User: The target is a helix-turn-helix domain-containing protein from Actinomycetes, possibly a single domain of it.

Target sequence: MGTAEKFRMFEDLDEDLPDLLVKLRGKASHKQVAEVAGVRPIRIRELESGVDHPENLKTLGKVLKAYRVRLGVALPTSGR

Starting nanobody: QVKLEESGGGLVQAGRSLRLSCAASEHISSLSVMGWFRQAPGKERESVAVIFIGDGITSYADSVKGRFTISRDNAKKTLYLQMNSLKPEDTAVYYCAAKLKSDPPSRSWGQGTQVTVSS

Expert: The structures and binding effects described here may be plausible, but all are computed, not measured.

User: Numbering each chain sequentially, what happens with glutamate in place of Asp55 in the binder's CDR2?

Expert: Predicted affinity falls. Asp55 forms a salt bridge with target Arg45, and the variant has no reliable pose. Glutamate keeps the charge, so its extra length may be the problem. The starting design remains the template, the best so far, on which edits are made.

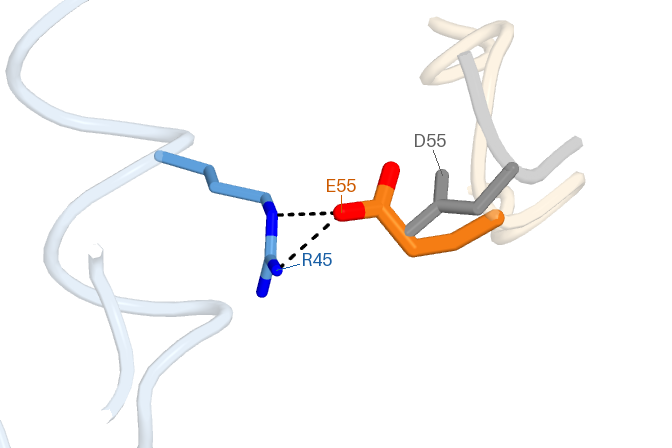
Glutamate in place of Asp55 near target Arg45, with the old side chain gray, the new one orange and target residues blue. The close-ups each come from a single predicted structure, whose polar contacts are dashed; the description keeps to bonds found in a majority of the models.

User: What about phenylalanine in place of Val50 in CDR2, with threonine in place of Arg107 in CDR3?

Expert: The pair is expected to hurt. In the template, Val50 rests against target Val51, and Arg107 hydrogen-bonds to the backbone of target Ser49. The variant cannot be placed with confidence, and neither edit can be blamed alone.

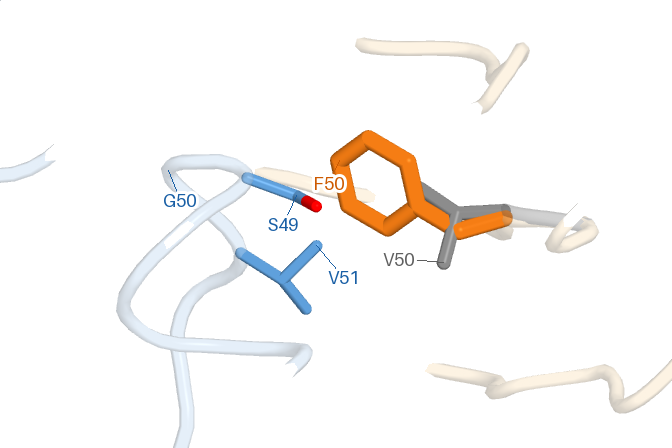
Phenylalanine in place of Val50, overlaid on the template's pose, with target Ser49, Gly50 and Val51.

User: And proline in place of Val50, with histidine in place of Ile57, both in CDR2?

Expert: Computed binding goes down, and no dependable pose emerges. Ile57 only grazes target Ile42 and Arg45. Proline might distort the strand that meets target Val51, but its effect is not isolated.

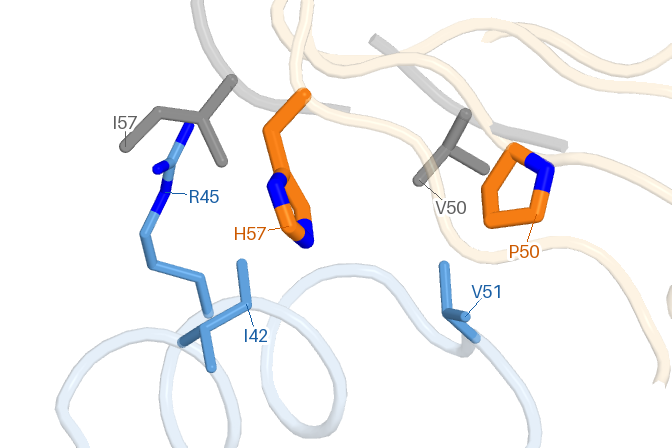
Proline in place of Val50 and histidine in place of Ile57, with target Ile42, Arg45 and Val51.

User: How does asparagine in place of Ser59 in CDR2 fare?

Expert: It is computed to be unfavorable. Ser59 sits against target Glu46 and hydrogen-bonds to it. The variant's pose is uncertain, but a larger amide may not reproduce the small hydroxyl's fit.

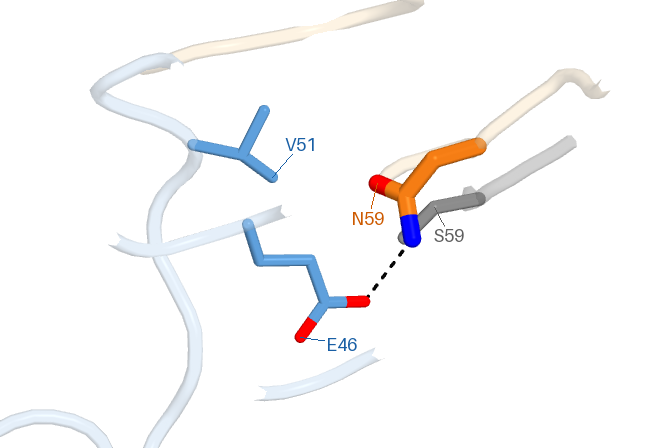
Asparagine in place of Ser59, with target Glu46 and Val51.

User: What does valine in place of Phe52 in CDR2 do?

Expert: This variant is less likely to bind, by the model. The Phe52 ring lies against target Ile42 and Arg45. Valine probably covers too little of that surface, though there is no trustworthy pose to show it.

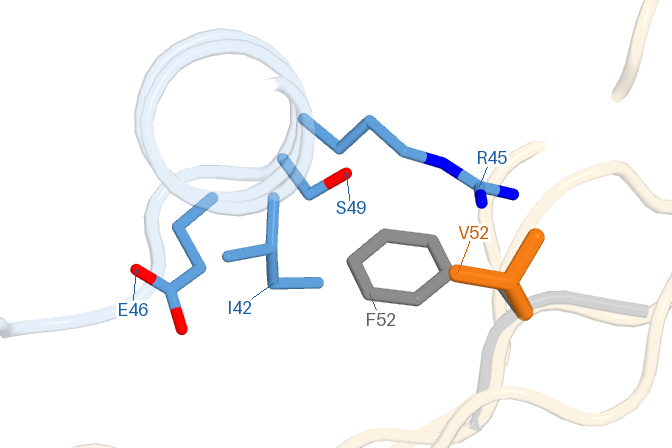
Valine in place of Phe52, overlaid on the template's pose, with target Ile42, Arg45, Glu46 and Ser49.

User: And tyrosine in place of Phe52?

Expert: Predicted affinity falls here too, and the pose is unresolved. Tyrosine keeps a ring for target Ile42 and Arg45, which suggests that its added hydroxyl is poorly accommodated.

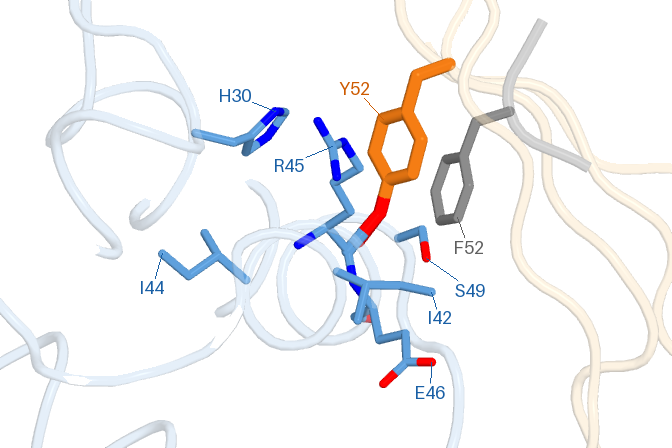
Tyrosine in place of Phe52, with target residues including Ile42, Arg45 and Ser49.

User: What about phenylalanine in place of Pro105 in CDR3?

Expert: Computed binding is about the same, so the template stays. Proline touches target Asp19, whereas phenylalanine lies against target Val22 and Lys23. Binder Phe37 and Pro104 gain contacts with target Gly50 and Val22, respectively, while binder Val33 loses its packing against target Ser49. These changes may cancel out.

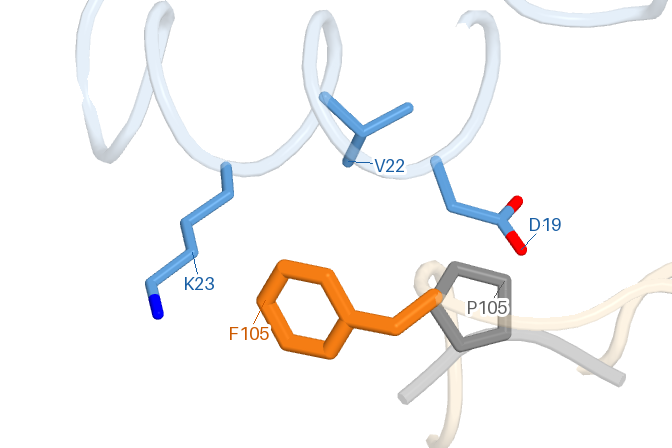
Phenylalanine in place of Pro105, with target Asp19, Val22 and Lys23.

User: And valine in place of Ile57?

Expert: The edit is computed to be neutral and is not kept. Either side chain only brushes target Ile42 and Arg45, so trimming a carbon plausibly matters little, although binder Ser47 loses a hydrogen bond to target Asp52.

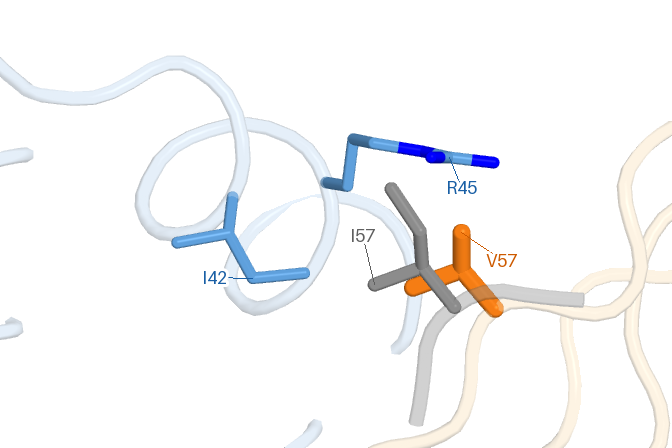
Valine in place of Ile57, with target Ile42 and Arg45.

User: What happens with aspartate in place of Ile57, plus methionine in place of Lys99 in CDR3?

Expert: Together they are expected to hurt. Lys99 forms a salt bridge with target Asp19 and a hydrogen bond to the backbone of target Glu48. Methionine's side chain can make neither, but the variant has no reliable pose, and the aspartate could also contribute.

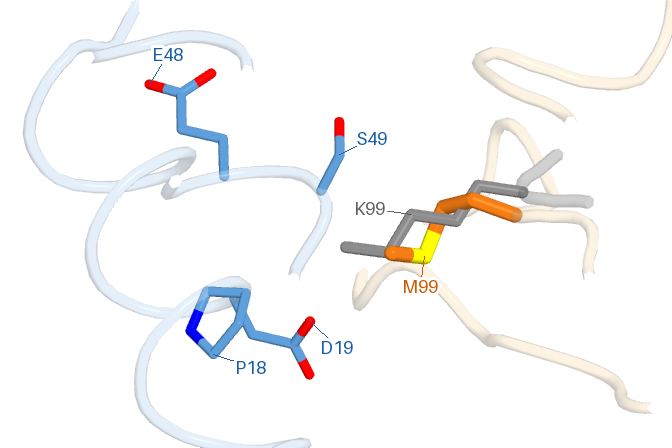
Methionine in place of Lys99, with target Pro18, Asp19, Glu48 and Ser49.

User: How about lysine in place of Phe52?

Expert: Computed binding goes down, with no convincing pose. Lysine gives up the flat ring against target Ile42 and Arg45, and its positive charge may repel that arginine.

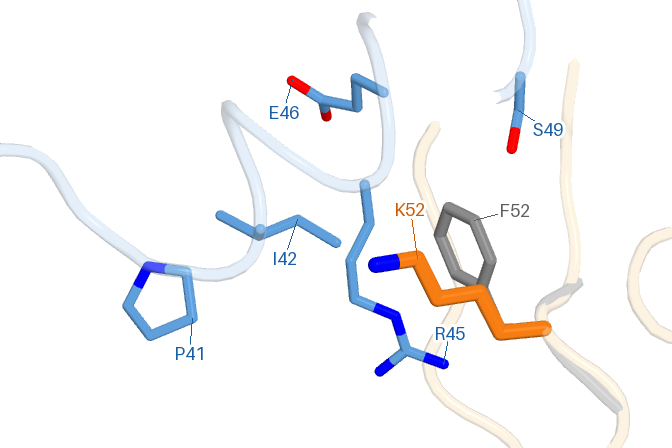
Lysine in place of Phe52, overlaid on the template's pose, with target residues including Ile42 and Arg45.

User: What does arginine in place of Ser106 in CDR3 do?

Expert: Predicted affinity rises, and this variant becomes the template. Serine has no lasting target contact, while arginine forms a salt bridge with target Asp16. The binder's own framework Arg45 also gains salt bridges with target Asp14 and Glu15, as does binder Arg107 with Asp14. Positive charge appears to suit this acidic stretch.

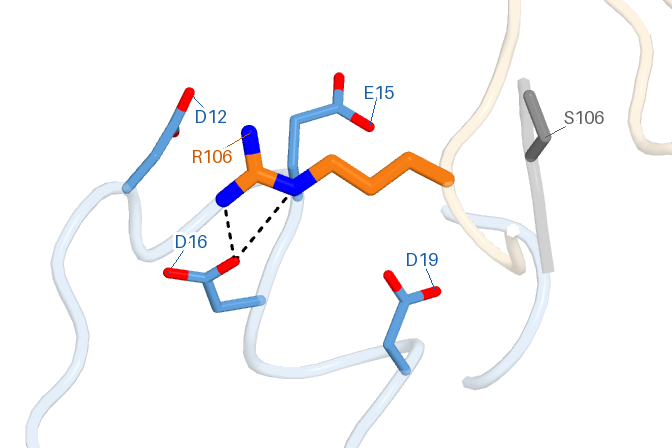
Arginine in place of Ser106, with target Asp12, Glu15, Asp16 and Asp19.

User: And tyrosine in place of Arg106?

Expert: That is computed to be unfavorable, so arginine stays. Tyrosine loses the bridge to target Asp16 and finds no steady partner. Binder Arg45 and Arg107 lose their bridges to target Asp14, and binder Glu46 comes close to the like-charged target Asp52. This supports a role for charge at position 106.

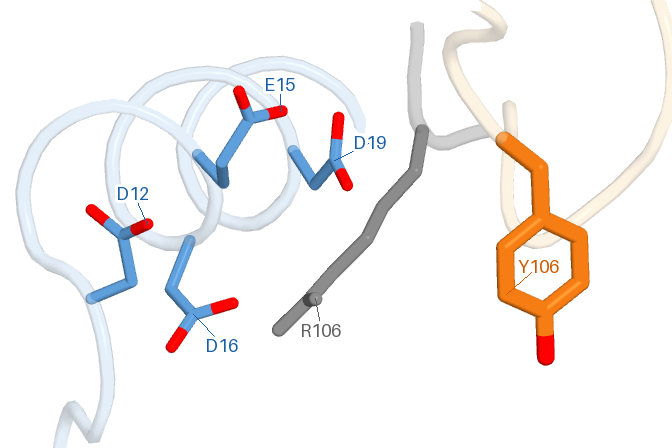
Tyrosine in place of Arg106, with target Asp12, Glu15, Asp16 and Asp19.

User: What about tryptophan in place of Phe52, with arginine in place of Lys99?

Expert: The pair is expected to help, and both edits enter the template. Tryptophan keeps the packing against target Ile42 and Arg45. Lys99 in the preceding template only hydrogen-bonds to the backbone of target Glu48; arginine retains that bond, bridges to target Asp19 and leans on target Val22. Elsewhere, the bridges to target Asp14 disappear, as does binder Pro105's contact with Asp19. Neither edit can take sole credit.

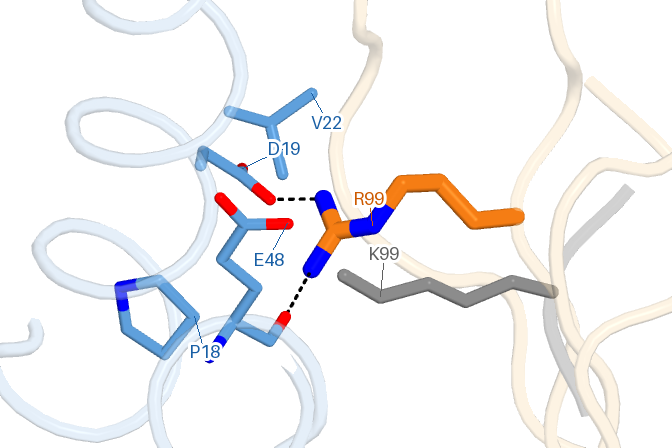
Arginine in place of Lys99, with target Pro18, Asp19, Val22 and Glu48.

User: How does phenylalanine in place of Val33 in CDR1 fare?

Expert: Computed binding goes up, making this the new template. Valine by now scarcely reaches target Ser49, whereas phenylalanine packs against it. Binder Trp52 gains contact with target Glu46 and a hydrogen bond to Ser49, and binder Arg45 regains its bridge to target Asp14. The larger ring may fill a gap and help seat the tryptophan.

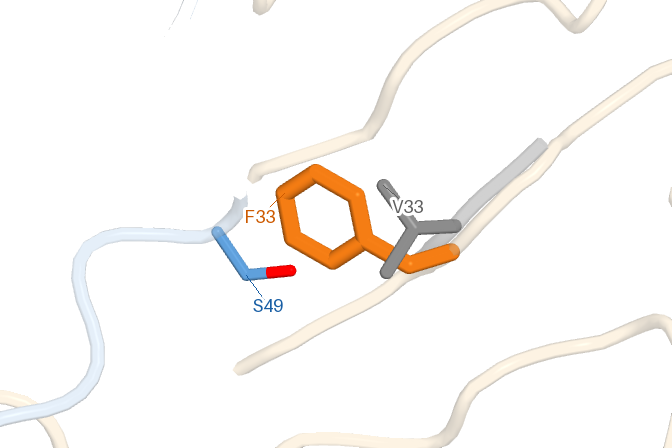
Phenylalanine in place of Val33, with target Ser49.

User: And tyrosine in place of Pro105?

Expert: Predicted affinity hardly moves, so proline stays. In this template it already lies against target Val22 and Lys23, just as tyrosine does. Binder Arg107 trades a hydrogen bond to the backbone of target Asp14 for a salt bridge with target Asp19, perhaps an even exchange.

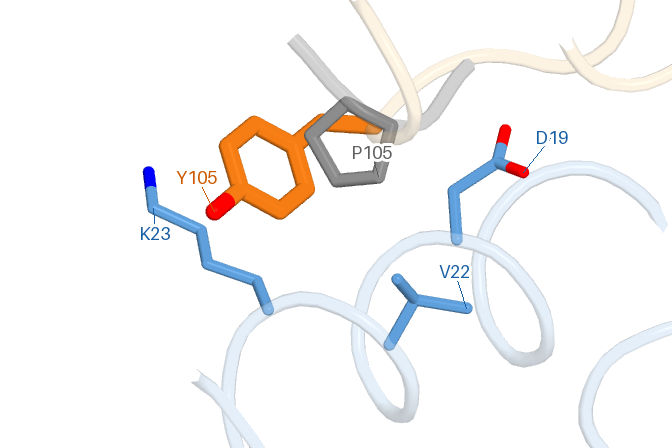
Tyrosine in place of Pro105, with target Asp19, Val22 and Lys23.

User: What happens with histidine in place of Arg99?

Expert: The variant is far less likely to bind, by the model. Histidine still touches target Val22, but the salt bridge with target Asp19 becomes a hydrogen bond, and the bond to target Glu48's backbone is lost. The pose shifts: despite some new packing, framework contacts with target Asp14, Gly50 and Asp52 are lost, and binder Glu44 approaches the like-charged Asp14. Histidine, shorter and mostly neutral, probably cannot link Asp19 and Glu48.

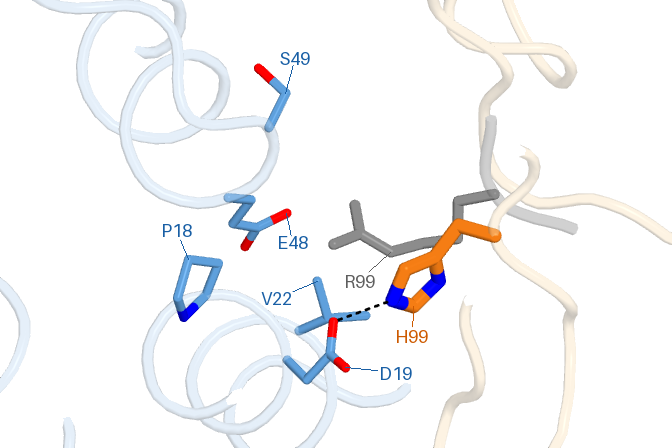
Histidine in place of Arg99, with target residues including Asp19, Val22 and Glu48.

User: What does valine in place of Ile57 do on this template?

Expert: Computed binding is again essentially unchanged, and isoleucine stays. Both residues merely skim target Ile42 and Arg45. Binder Glu46 comes near the like-charged target Asp52, without evident cost.

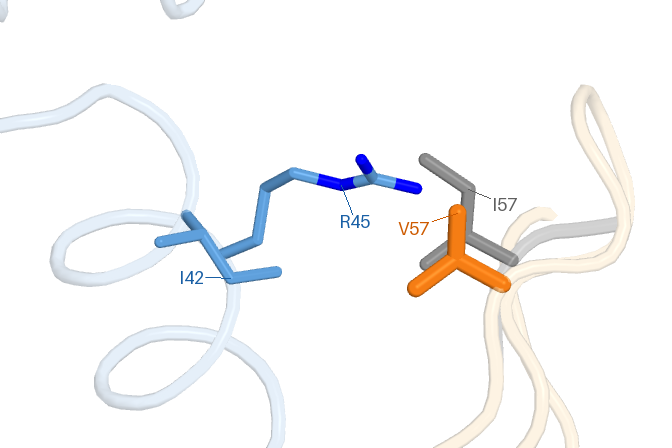
Valine in place of Ile57, with target Ile42 and Arg45.

User: How about arginine in place of Asp55?

Expert: Predicted affinity falls sharply, and no reliable pose remains. Reversing the charge presumably turns the salt bridge with target Arg45 into repulsion. Since glutamate also fares poorly, both charge and length seem to matter here.

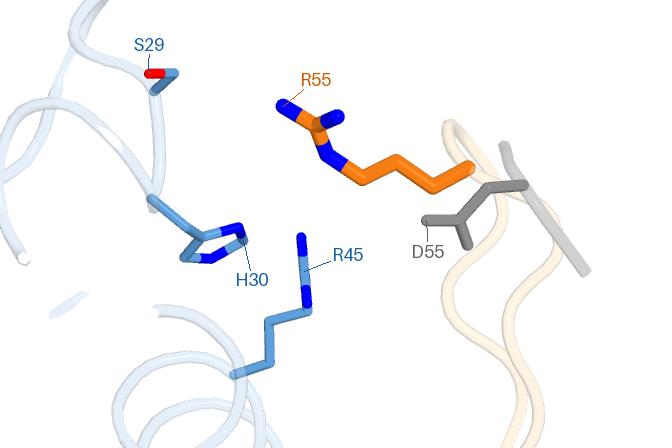
Arginine in place of Asp55, with target Ser29, His30 and Arg45.

User: And tyrosine in place of Phe33, with threonine in place of Arg106?

Expert: The combination is computed to be strongly unfavorable and is not kept. Tyrosine still meets target Ser49, but threonine has no stable contact, where Arg106 in this template rests against target Asp19. Binder Trp52 loses its contacts with target Glu46 and Ser49, including the hydrogen bond, while binder Ile57 gains packing against target Arg45. The added ring hydroxyl, the lost charge or both could be responsible.

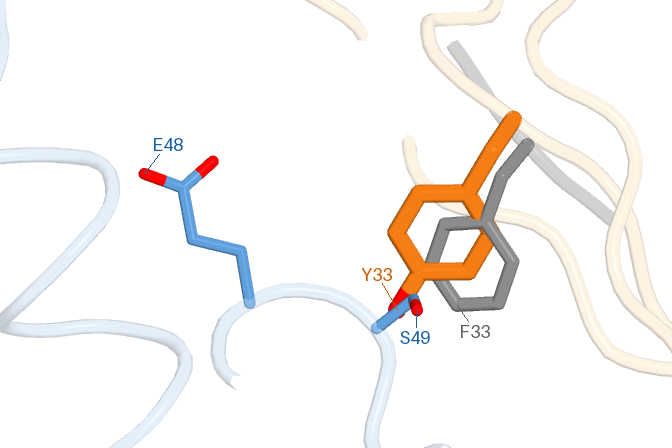
Tyrosine in place of Phe33, with target Glu48 and Ser49.

User: Which design is best overall?

Expert: It is the current template, with phenylalanine in place of Val33, tryptophan in place of Phe52, and arginine in place of both Lys99 and Ser106. By the model, it is far more likely to bind than the start, though confidence in its interface is moderate.

Final sequence: QVKLEESGGGLVQAGRSLRLSCAASEHISSLSFMGWFRQAPGKERESVAVIWIGDGITSYADSVKGRFTISRDNAKKTLYLQMNSLKPEDTAVYYCAARLKSDPPRRSWGQGTQVTVSS

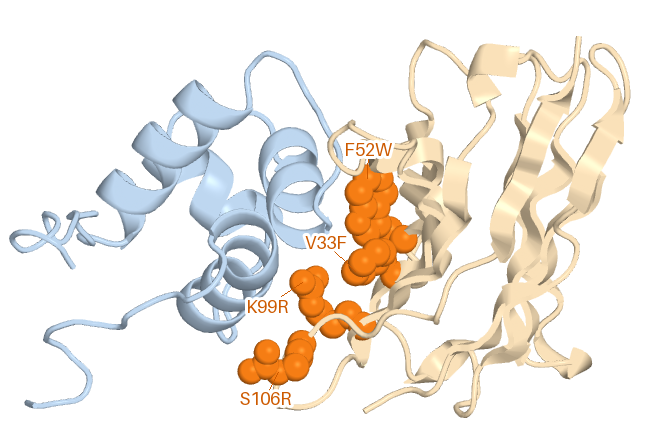
The whole final complex, with the target pale blue, the binder pale orange and side chains that differ from the start as orange spheres.

User: What does this target want from a binder?

Expert: The predictions favor long, positive side chains facing the target's acidic stretch from Asp14 to Asp19. Binder Arg45, Arg99, Arg106 and Arg107 supply them, with Arg99 also reaching the backbone of target Glu48. They also favor aromatic packing, with binder Phe33 against target Ser49 and binder Trp52 across target Ile42, Arg45, Glu46, Ser49 and Val51, although tryptophan is never introduced alone.

Target Arg45 is best matched by a short acid at binder position 55, and target Glu46 by a small hydroxyl at 59. Binder Phe37, Ser47 and Val50 hold the target's Gly50 to Asp52 loop, and binder Trp109 meets target Glu15, but no variant isolates their roles. Position 57 tolerates valine, and 105 tolerates phenylalanine or tyrosine, without predicted gain.

The predictions argue against lengthening the acid at 55, and against valine, lysine or tyrosine at 52, asparagine at 59 and tyrosine at 106. Most strongly, they disfavor arginine at 55, histidine at 99, and tyrosine at 33 combined with threonine at 106.